Q: The surface this nanobody covers is a helical face of a Pseudomonas lysozyme inhibitor LprI-like N-terminal domain-containing protein.

The target: MDESGGVTVNMLNCMGSETEQQDARLNQNYKAAIQALTPAQQTLLRDAQRLWIKFRDADCALLGSLTGGTIDSVNSASCFLDMTQKRADDLAWLAEQGQ

The starting binder: QGQLVESGGGLVQPGGSLRLSCADAGSFFSFYRLGWYRQAPGKERELVARITNSGDTNYADFVKGRFTISRDNAKSTLYLQMNSLKPEDTAMYYCAKIPFYSDSDEFPYWGQGTRVTVSA

Modelled complex:
Amino acid sequence: MDESGGVTVNMLNCMGSETEQQDARLNQNYKAAIQALTPAQQTLLRDAQRLWIKFRDADCALLGSLTGGTIDSVNSASCFLDMTQKRADDLAWLAEQGQ
Amino acid sequence: QGQLVESGGGLVQPGGSLRLSCADAGSFFSFYRLGWYRQAPGKERELVARITNSGDTNYADFVKGRFTISRDNAKSTLYLQMNSLKPEDTAMYYCAKIPFYSDSDEFPYWGQGTRVTVSA
């Protein structure tokens, strides 16, 4: 993807599509983890997940503010995708431990 | 960060119309599903309408074509067009950013609400 303005738009579109896939995977794994946990552990996970969402948005917004240039949108979108993917992996692991 | 502000509420006669707006001053609006909820006095909060990232909509049964949810990702704004308003629609209306992980009202981002009153 190597067109001037078109490269940035294409990167953002690709990351947006991959983020939708990772968000869907995160939610599947979250539901599996909830089903594998006790009621007390479910409360802890729900609380942690709400905090994690706010942290991801804040941390990635910071990364998207560093230059004032167009790279900021790429950096924030990349951050959002990466954190979502890593959280989906962690939740998959957690679901396995509760079985 | 996910700061949602509703507007457009007010007093309206039965049969009237209102357009609610919800502006997101936070980040990543286009990455979230969104919803409108309402809470009438003495009742529990209930879903009114929901819209996905791609624009697919879902409505509560009581809406039956009277309301239209929409979003403008470029303006980070969610809308609810309410037509044919009835006294039963009197409530505080809230917008929410809906994470995909939960089917419940345990969302991290809610607006403060805008009041809709339908009376003669």
């Amino acid at each position: 993807m190597d067109e001037s303005g078109g490269v940035t738009v294409n990167m953002l579109n690709c990351m947006g599509s991959e983020t939708e896939q990772q968000d869907a995977r995160l939610n599947q794994n979250y539901k599996a983890a909830i089903q594998a946990l006790t009621p007390a552990q479910q409360t802890l996970l729900r609380d942690a997940q709400r905090l994690w969402i706010k942290f991801r948005d804040a941390d990635c917004a910071l990364l998207g503010s560093l230059t004032g240039g167009t790279i900021d949108s790429v950096n924030s979108a990349s951050c959002f995708l990466d954190m979502t993917q890593k959280r989906a992996d962690d939740l998959a692991w957690l679901a396995e431990q509760g079985q | 960060q996910g700061q949602l502000v509703e507007s457009g509420g007010g007093l309206v006669q039965p049969g009237g119309s209102l357009r609610l707006s919800c502006a997101d001053a936070g980040s990543f609006f286009s990455f979230y599903r969104l919803g409108w909820y309402r809470q009438a006095p003495g009742k529990e909060r209930e879903l009114v309408a929901r819209i996905t990232n791609s624009g697919d909509t879902n409505y509560a049964d009581f809406v039956k074509g009277r309301f239209t949810i929409s979003r403008d990702n470029a303006k980070s704004t969610l809308y609810l067009q309410m037509n044919s308003l009835k006294p039963e629609d009197t409530a505080m209306y809230y917008c929410a950013k809906i994470p995909f992980y939960s089917d419940s009202d345990e969302f991290p981002y809610w607006g403060q609400g805008t009041r809709v009153t339908v009376s003669a």

How should I read the results?

A: All structures and binding effects here are computed predictions, not laboratory measurements. Numbering is sequential along each chain, without an antibody scheme.

Q: The binder's CDR3 residue Phe100 rests against target Asn27. What does Phe100Asn do?

A: It scores below the start, which remains the working design. No reliable pose emerges, perhaps because the ring's packing is lost.

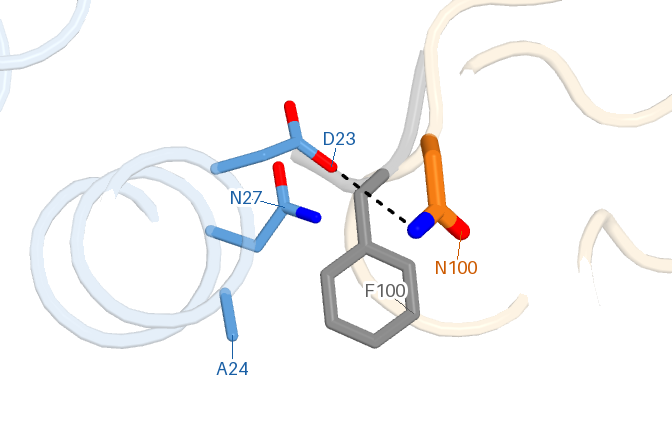
Phe100Asn beside target Asp23 and Asn27, with the old side chain gray, the new orange and target residues blue. Here and below, any dashes link polar atoms that lie close in one sampled model; the text follows the consensus of the predictions, so the two can differ.

Q: Phe28 in CDR1 packs against target Asp57, Cys60, Ala61, Ser76 and Phe80. In CDR3, Phe100 meets target Asn27, Ser102 grazes it, and Tyr109 contacts Lys54 and Asp57. What about Phe28Thr/Phe100Tyr/Ser102Tyr/Tyr109Gly?

A: The modelled interface deteriorates sharply, leaving placement uncertain. Removing the rings at 28 and 109 is a plausible cause.

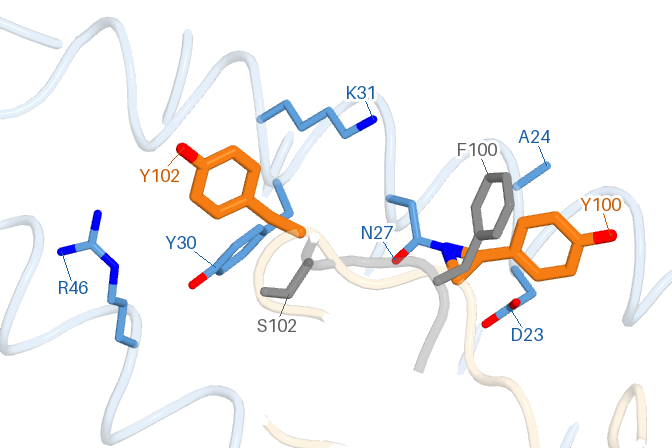
Phe100Tyr/Ser102Tyr near target Asn27, Tyr30 and Lys31.

Q: Tyr32 in CDR1 hydrogen-bonds to target Arg56 and Asp57. How does Tyr32Glu fare?

A: It scores far below the start, without a dependable pose. Asp57 probably repels the new carboxylate.

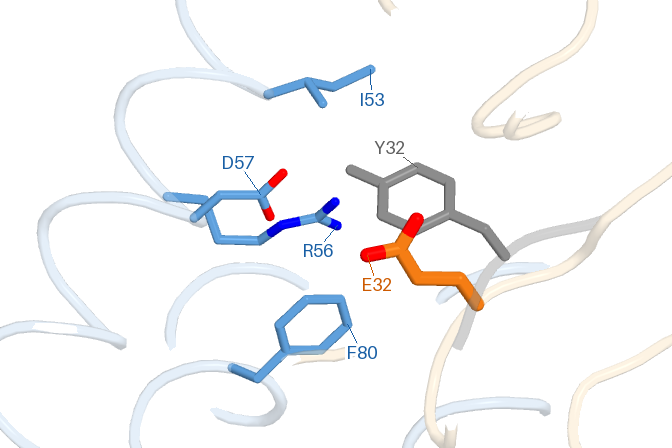
Tyr32Glu with target Arg56 and Asp57.

Q: Asp103 in CDR3 forms a salt bridge with target Lys31. What if it changes alongside earlier positions, in Phe28Tyr/Tyr32Phe/Ser102Lys/Asp103Tyr?

A: Predicted binding is much weaker and the pose unresolved. Losing that bridge and Tyr32's hydroxyl could both contribute.

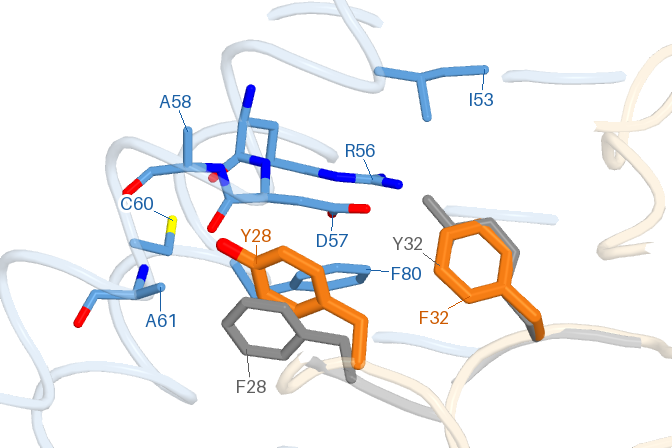
Phe28Tyr/Tyr32Phe laid onto the earlier pose, near target Arg56, Asp57 and Phe80.

Q: Phe28Tyr/Tyr32Asn/Asn53Asp/Asp103Leu also involves CDR2, where Asn53 brushes target Glu20. What follows?

A: This design scores far below the start and cannot be placed confidently. Lost Tyr32 and Asp103 bonds, or an acid near Glu20, might be responsible.

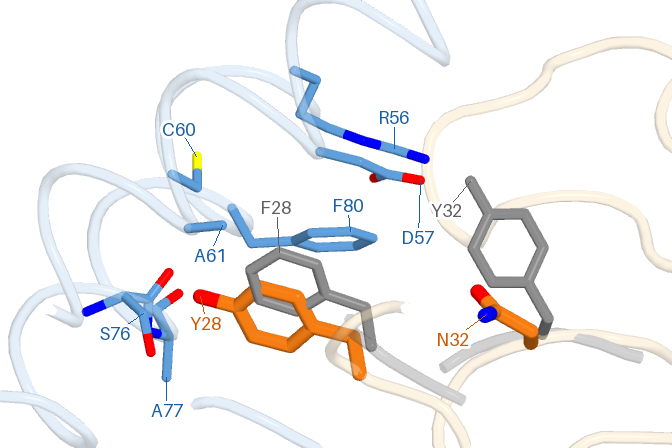
Phe28Tyr/Tyr32Asn laid onto the earlier pose, near target Asp57, Cys60 and Phe80.

Q: And Phe28Gln alone, at the patch around target Cys60 and Phe80?

A: It is predicted to bind much more weakly, with no settled pose. This largely nonpolar patch seems to suit a ring better than a polar amide.

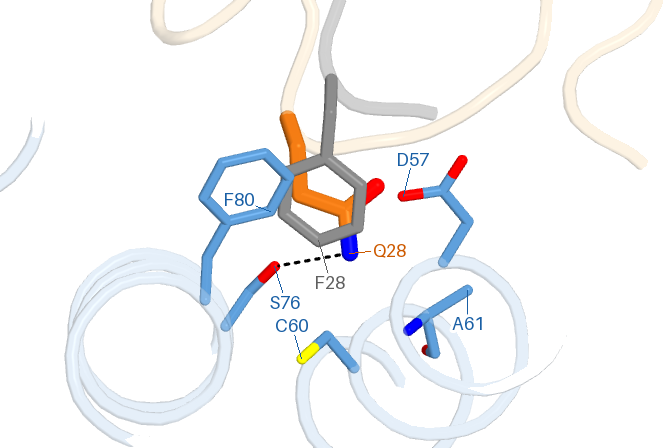
Phe28Gln against target Cys60, Ala61 and Phe80.

Q: Like Phe28, binder Phe31 touches target Phe80, while Pro108 in CDR3 lies against target Ile53 and Lys54. What about Phe28Leu/Phe31Leu/Asp103Asn/Pro108Gly?

A: The modelled interface deteriorates badly, and its geometry is uncertain. Smaller side chains may pack poorly, and asparagine cannot keep Asp103's salt bridge.

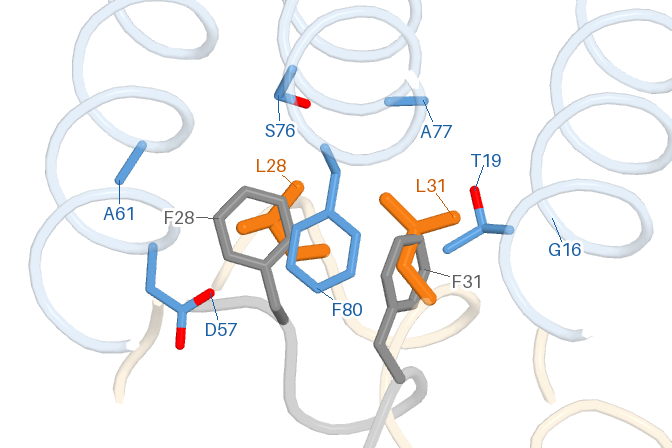
Phe28Leu/Phe31Leu near target Thr19, Ala61 and Phe80.

Q: Binder Asn53 only skims target Glu20. What does Asn53Lys change?

A: It scores level with the start and is not kept. Lysine packs against Glu20 without a salt bridge, and binder Phe107 gains contact with target Tyr30, apparently to little effect.

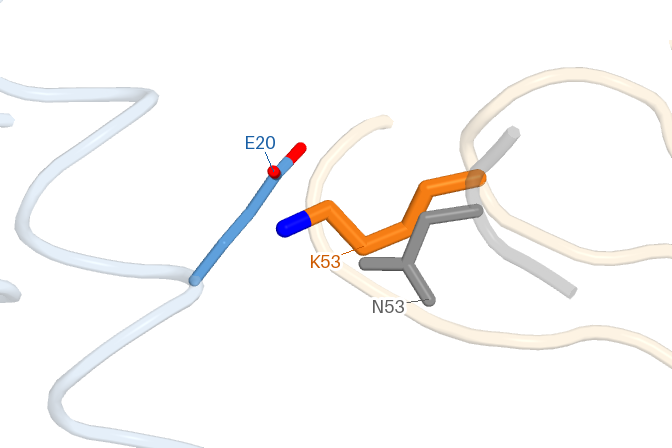
Asn53Lys beside target Glu20.

Q: Binder Tyr101 lies on target Tyr30, Gln49 and Ile53, its backbone bonding to Asn27. Thr52 in CDR2 has no steady partner. How does Phe31Tyr/Thr52Ser/Phe100Asn/Tyr101Trp do?

A: The modelled interface improves, making this the working design. Trp101 packs against Tyr101's partners plus target Leu26, Asn100 hydrogen-bonds to target Asp23, and Tyr31 adds target Thr19, while Ser52 stays unengaged. Broader packing may help, but no substitution can take sole credit. Phe100Asn, unfavorable alone, is either outweighed or suited to its new neighbors.

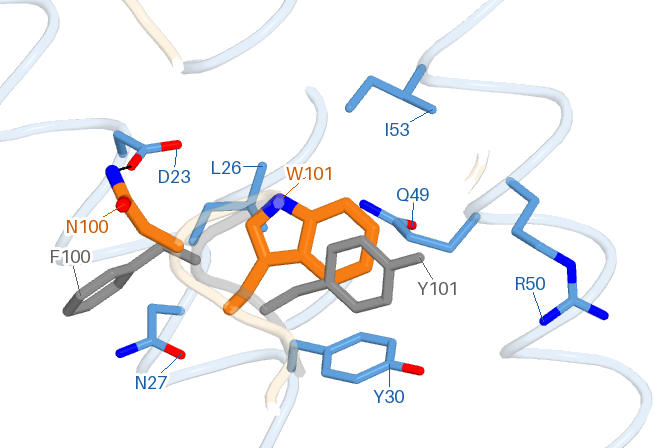
Tyr101Trp/Phe100Asn among target Asp23, Leu26, Asn27 and Tyr30.

Q: Now Glu106 in CDR3 grazes target Arg50, and Tyr32 touches target Ile53 besides bonding to Arg56 and Asp57. What about Tyr31Trp/Tyr32Asp/Asn100Gly/Glu106Ile?

A: It scores far below the working design, with no trustworthy pose. An acid again sits near Asp57, and glycine lacks Asn100's bonding amide; either might hurt.

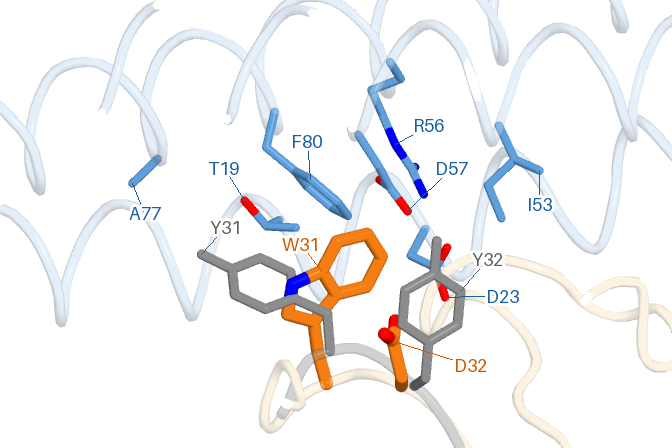
Tyr31Trp/Tyr32Asp laid onto the earlier pose, near target Thr19, Asp57 and Phe80.

Q: Trp101 spans target Leu26, Asn27, Tyr30, Gln49 and Ile53. What happens with Trp101Leu?

A: Predicted binding weakens greatly. Leucine loses Leu26 and Asn27, although binder Ser102 gains a backbone bond to Asn27. The site probably needs a broad, flat ring.

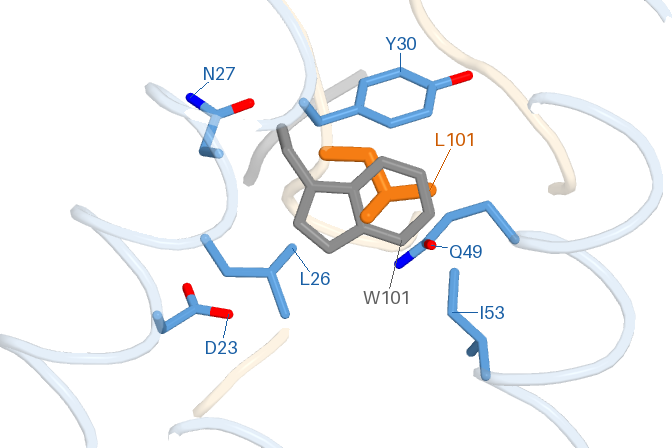
Trp101Leu among target Leu26, Tyr30 and Ile53.

Q: And Asn100Ile, replacing the amide bonded to target Asp23?

A: It scores below the working design. Isoleucine merely rests on Asp23, likely a poor match for a carboxylate, and a new bond from binder Asn53 to target Glu20 does not compensate.

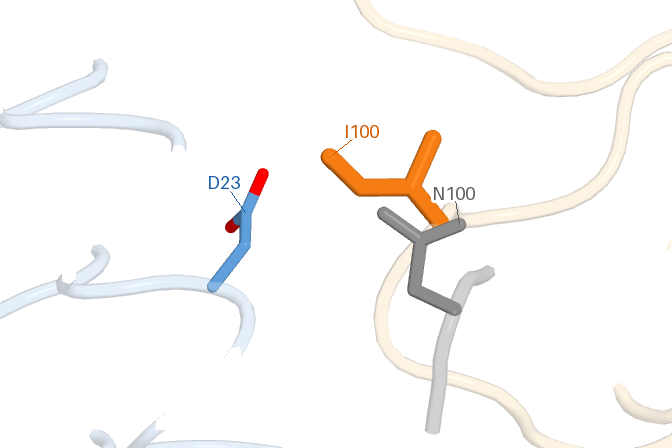
Asn100Ile beside target Asp23.

Q: How does Tyr32His fare where tyrosine meets target Ile53, Arg56 and Asp57?

A: The modelled interface deteriorates severely. Histidine hardly reaches Asp57, suggesting it is too short to reproduce tyrosine's hydrogen bonds.

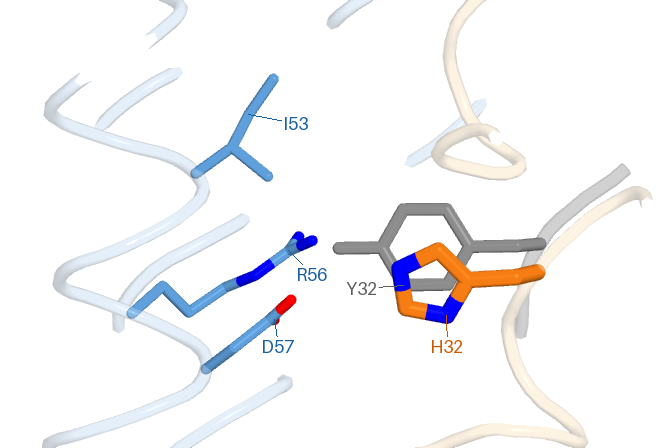
Tyr32His with target Ile53, Arg56 and Asp57.

Q: Back at the hydrogen bond to target Asp23, what does Asn100Tyr do?

A: Predicted binding is about unchanged, and Asn100 stays. Tyrosine leans on target Asn27, which may offset the lost bond.

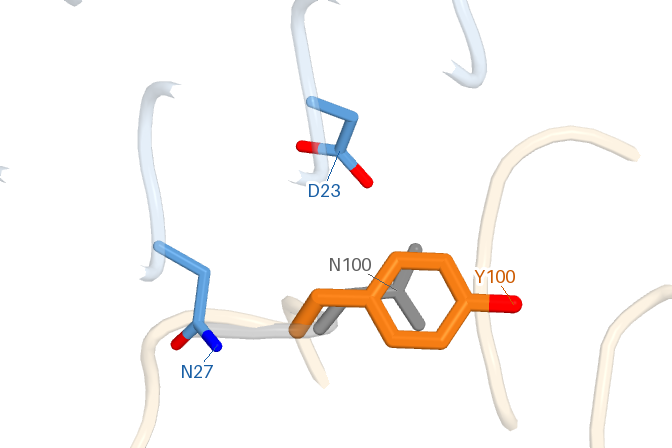
Asn100Tyr with target Asp23 and Asn27.

Q: What about Trp101Phe, at the site between target Leu26 and Ile53?

A: It scores about the same, so Trp101 remains. Phenylalanine gives up target Tyr30, which binder Glu106 picks up, but touches Asp23 and bonds to Asn27 through its backbone. A smaller aromatic ring seems sufficient here.

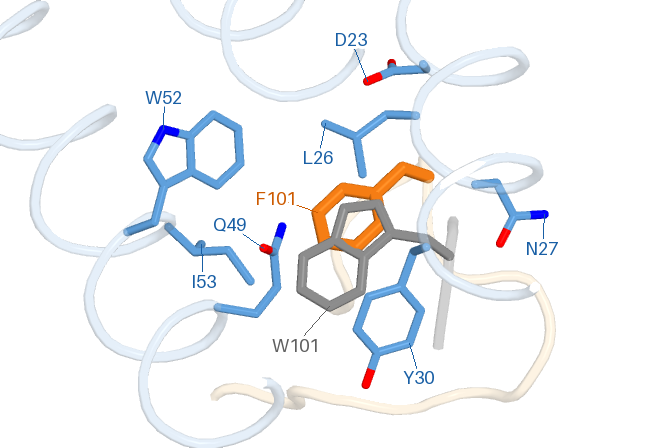
Trp101Phe among target Asp23, Leu26, Gln49 and Ile53.

Q: Binder Asn53 currently has no stable contact. What does Asn53Lys do in this background?

A: It is predicted to bind more tightly and joins the working design. Lys53 forms a salt bridge with target Glu20, and Asn100 also bonds to Glu20. The earlier substitutions may enable this network, which would explain why lysine made no difference before.

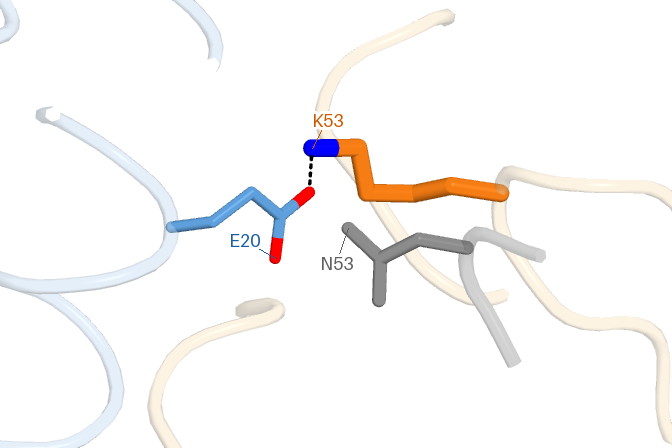
Asn53Lys near target Glu20.

Q: Phe107 in CDR3 now covers target Tyr30, Arg46, Gln49, Arg50 and Ile53. What if it changes with other contacting rings, in Phe28Ile/Tyr32His/Trp101Met/Phe107Tyr?

A: That scores far below the working design, with its placement unclear. Tyr32His was damaging alone and may be enough to explain this.

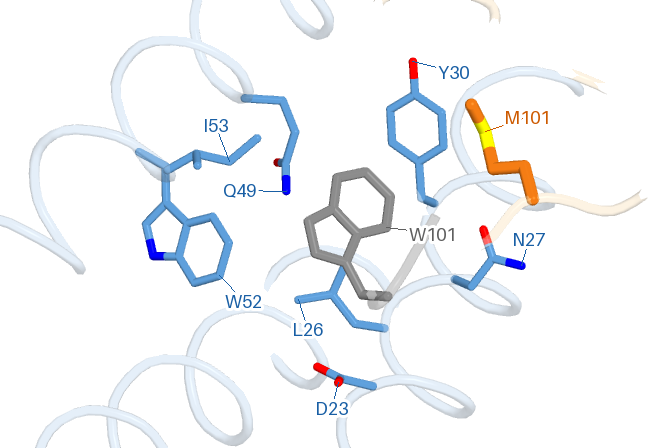
Trp101Met laid onto the earlier pose, among target Leu26, Tyr30 and Ile53.

Q: Tyr31Phe/Lys53Arg/Asn100Ser/Trp101Phe alters the partners of target Phe80, Glu20, Asp23 and Tyr30. What is the result?

A: Predicted binding is far weaker. Arg53 bridges to Glu20 and Asp23, Ser100 bonds only to Asp23, Phe31 adds Thr19, and Phe101 misses Asp23 and Tyr30. Elsewhere, Phe28 loses target Ala61, Tyr32 its packing on Asp57, and Asp103 its bond to Asn27, though Tyr109 gains one to Asp57. Small losses may accumulate, but the contacts do not fully explain the drop.

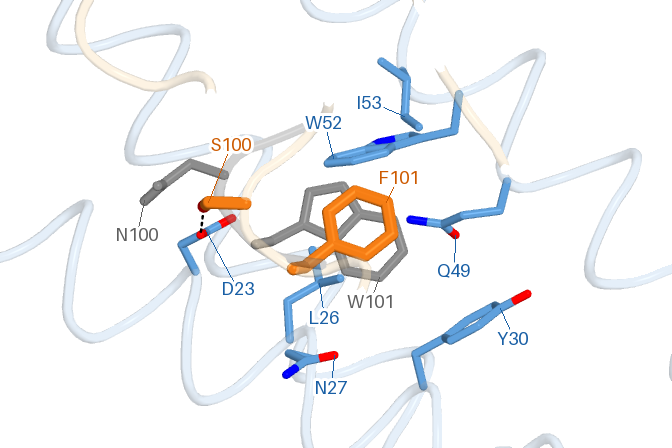
Trp101Phe/Asn100Ser near target Asp23, Asn27 and Tyr30.

Q: Pro108 no longer touches the target steadily. What does Pro108Ala do?

A: It scores above the working design and is kept. Alanine has no steady partner either, so contacts offer no explanation; a less constrained CDR3 backbone is one possibility.

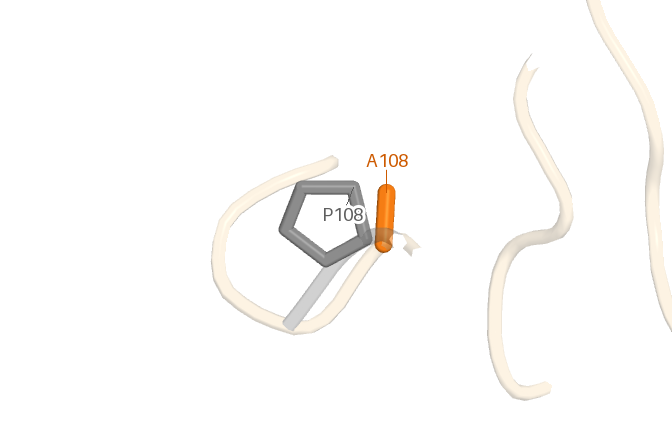
Pro108Ala, with no target residue close enough to draw.

Q: Which design is best overall?

A: The one carrying Phe31Tyr/Thr52Ser/Asn53Lys/Phe100Asn/Tyr101Trp/Pro108Ala, which scores far above the start and has a confidently modelled interface.

Its sequence: QGQLVESGGGLVQPGGSLRLSCADAGSFFSYYRLGWYRQAPGKERELVARISKSGDTNYADFVKGRFTISRDNAKSTLYLQMNSLKPEDTAMYYCAKIPNWSDSDEFAYWGQGTRVTVSA

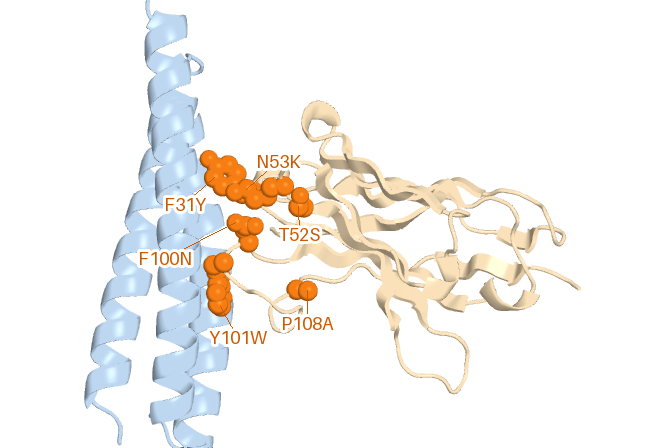
The final complex, with the target pale blue, the binder pale orange and substituted side chains as orange spheres.

Q: What does this target want from a binder?

A: The predictions favor aromatic anchors: Phe28 on the patch around target Cys60 and Phe80, Tyr32 bonding to target Arg56 and Asp57, and tryptophan, or in some backgrounds phenylalanine, at 101. Tyr31, Phe107 and Tyr109 add packing, though their individual worth is untested.

They also favor complementary polar groups: Lys53 and Asn100 facing the acidic target pair Glu20 and Asp23, with Asp103 and Glu106 meeting target Lys31 and Arg46. They disfavor a polar amide at 28, acidic or shorter side chains at 32, and branched aliphatic ones at 100 or 101. Even conservative substitutions can weaken predicted binding when combined, so each needs judging among its neighbors.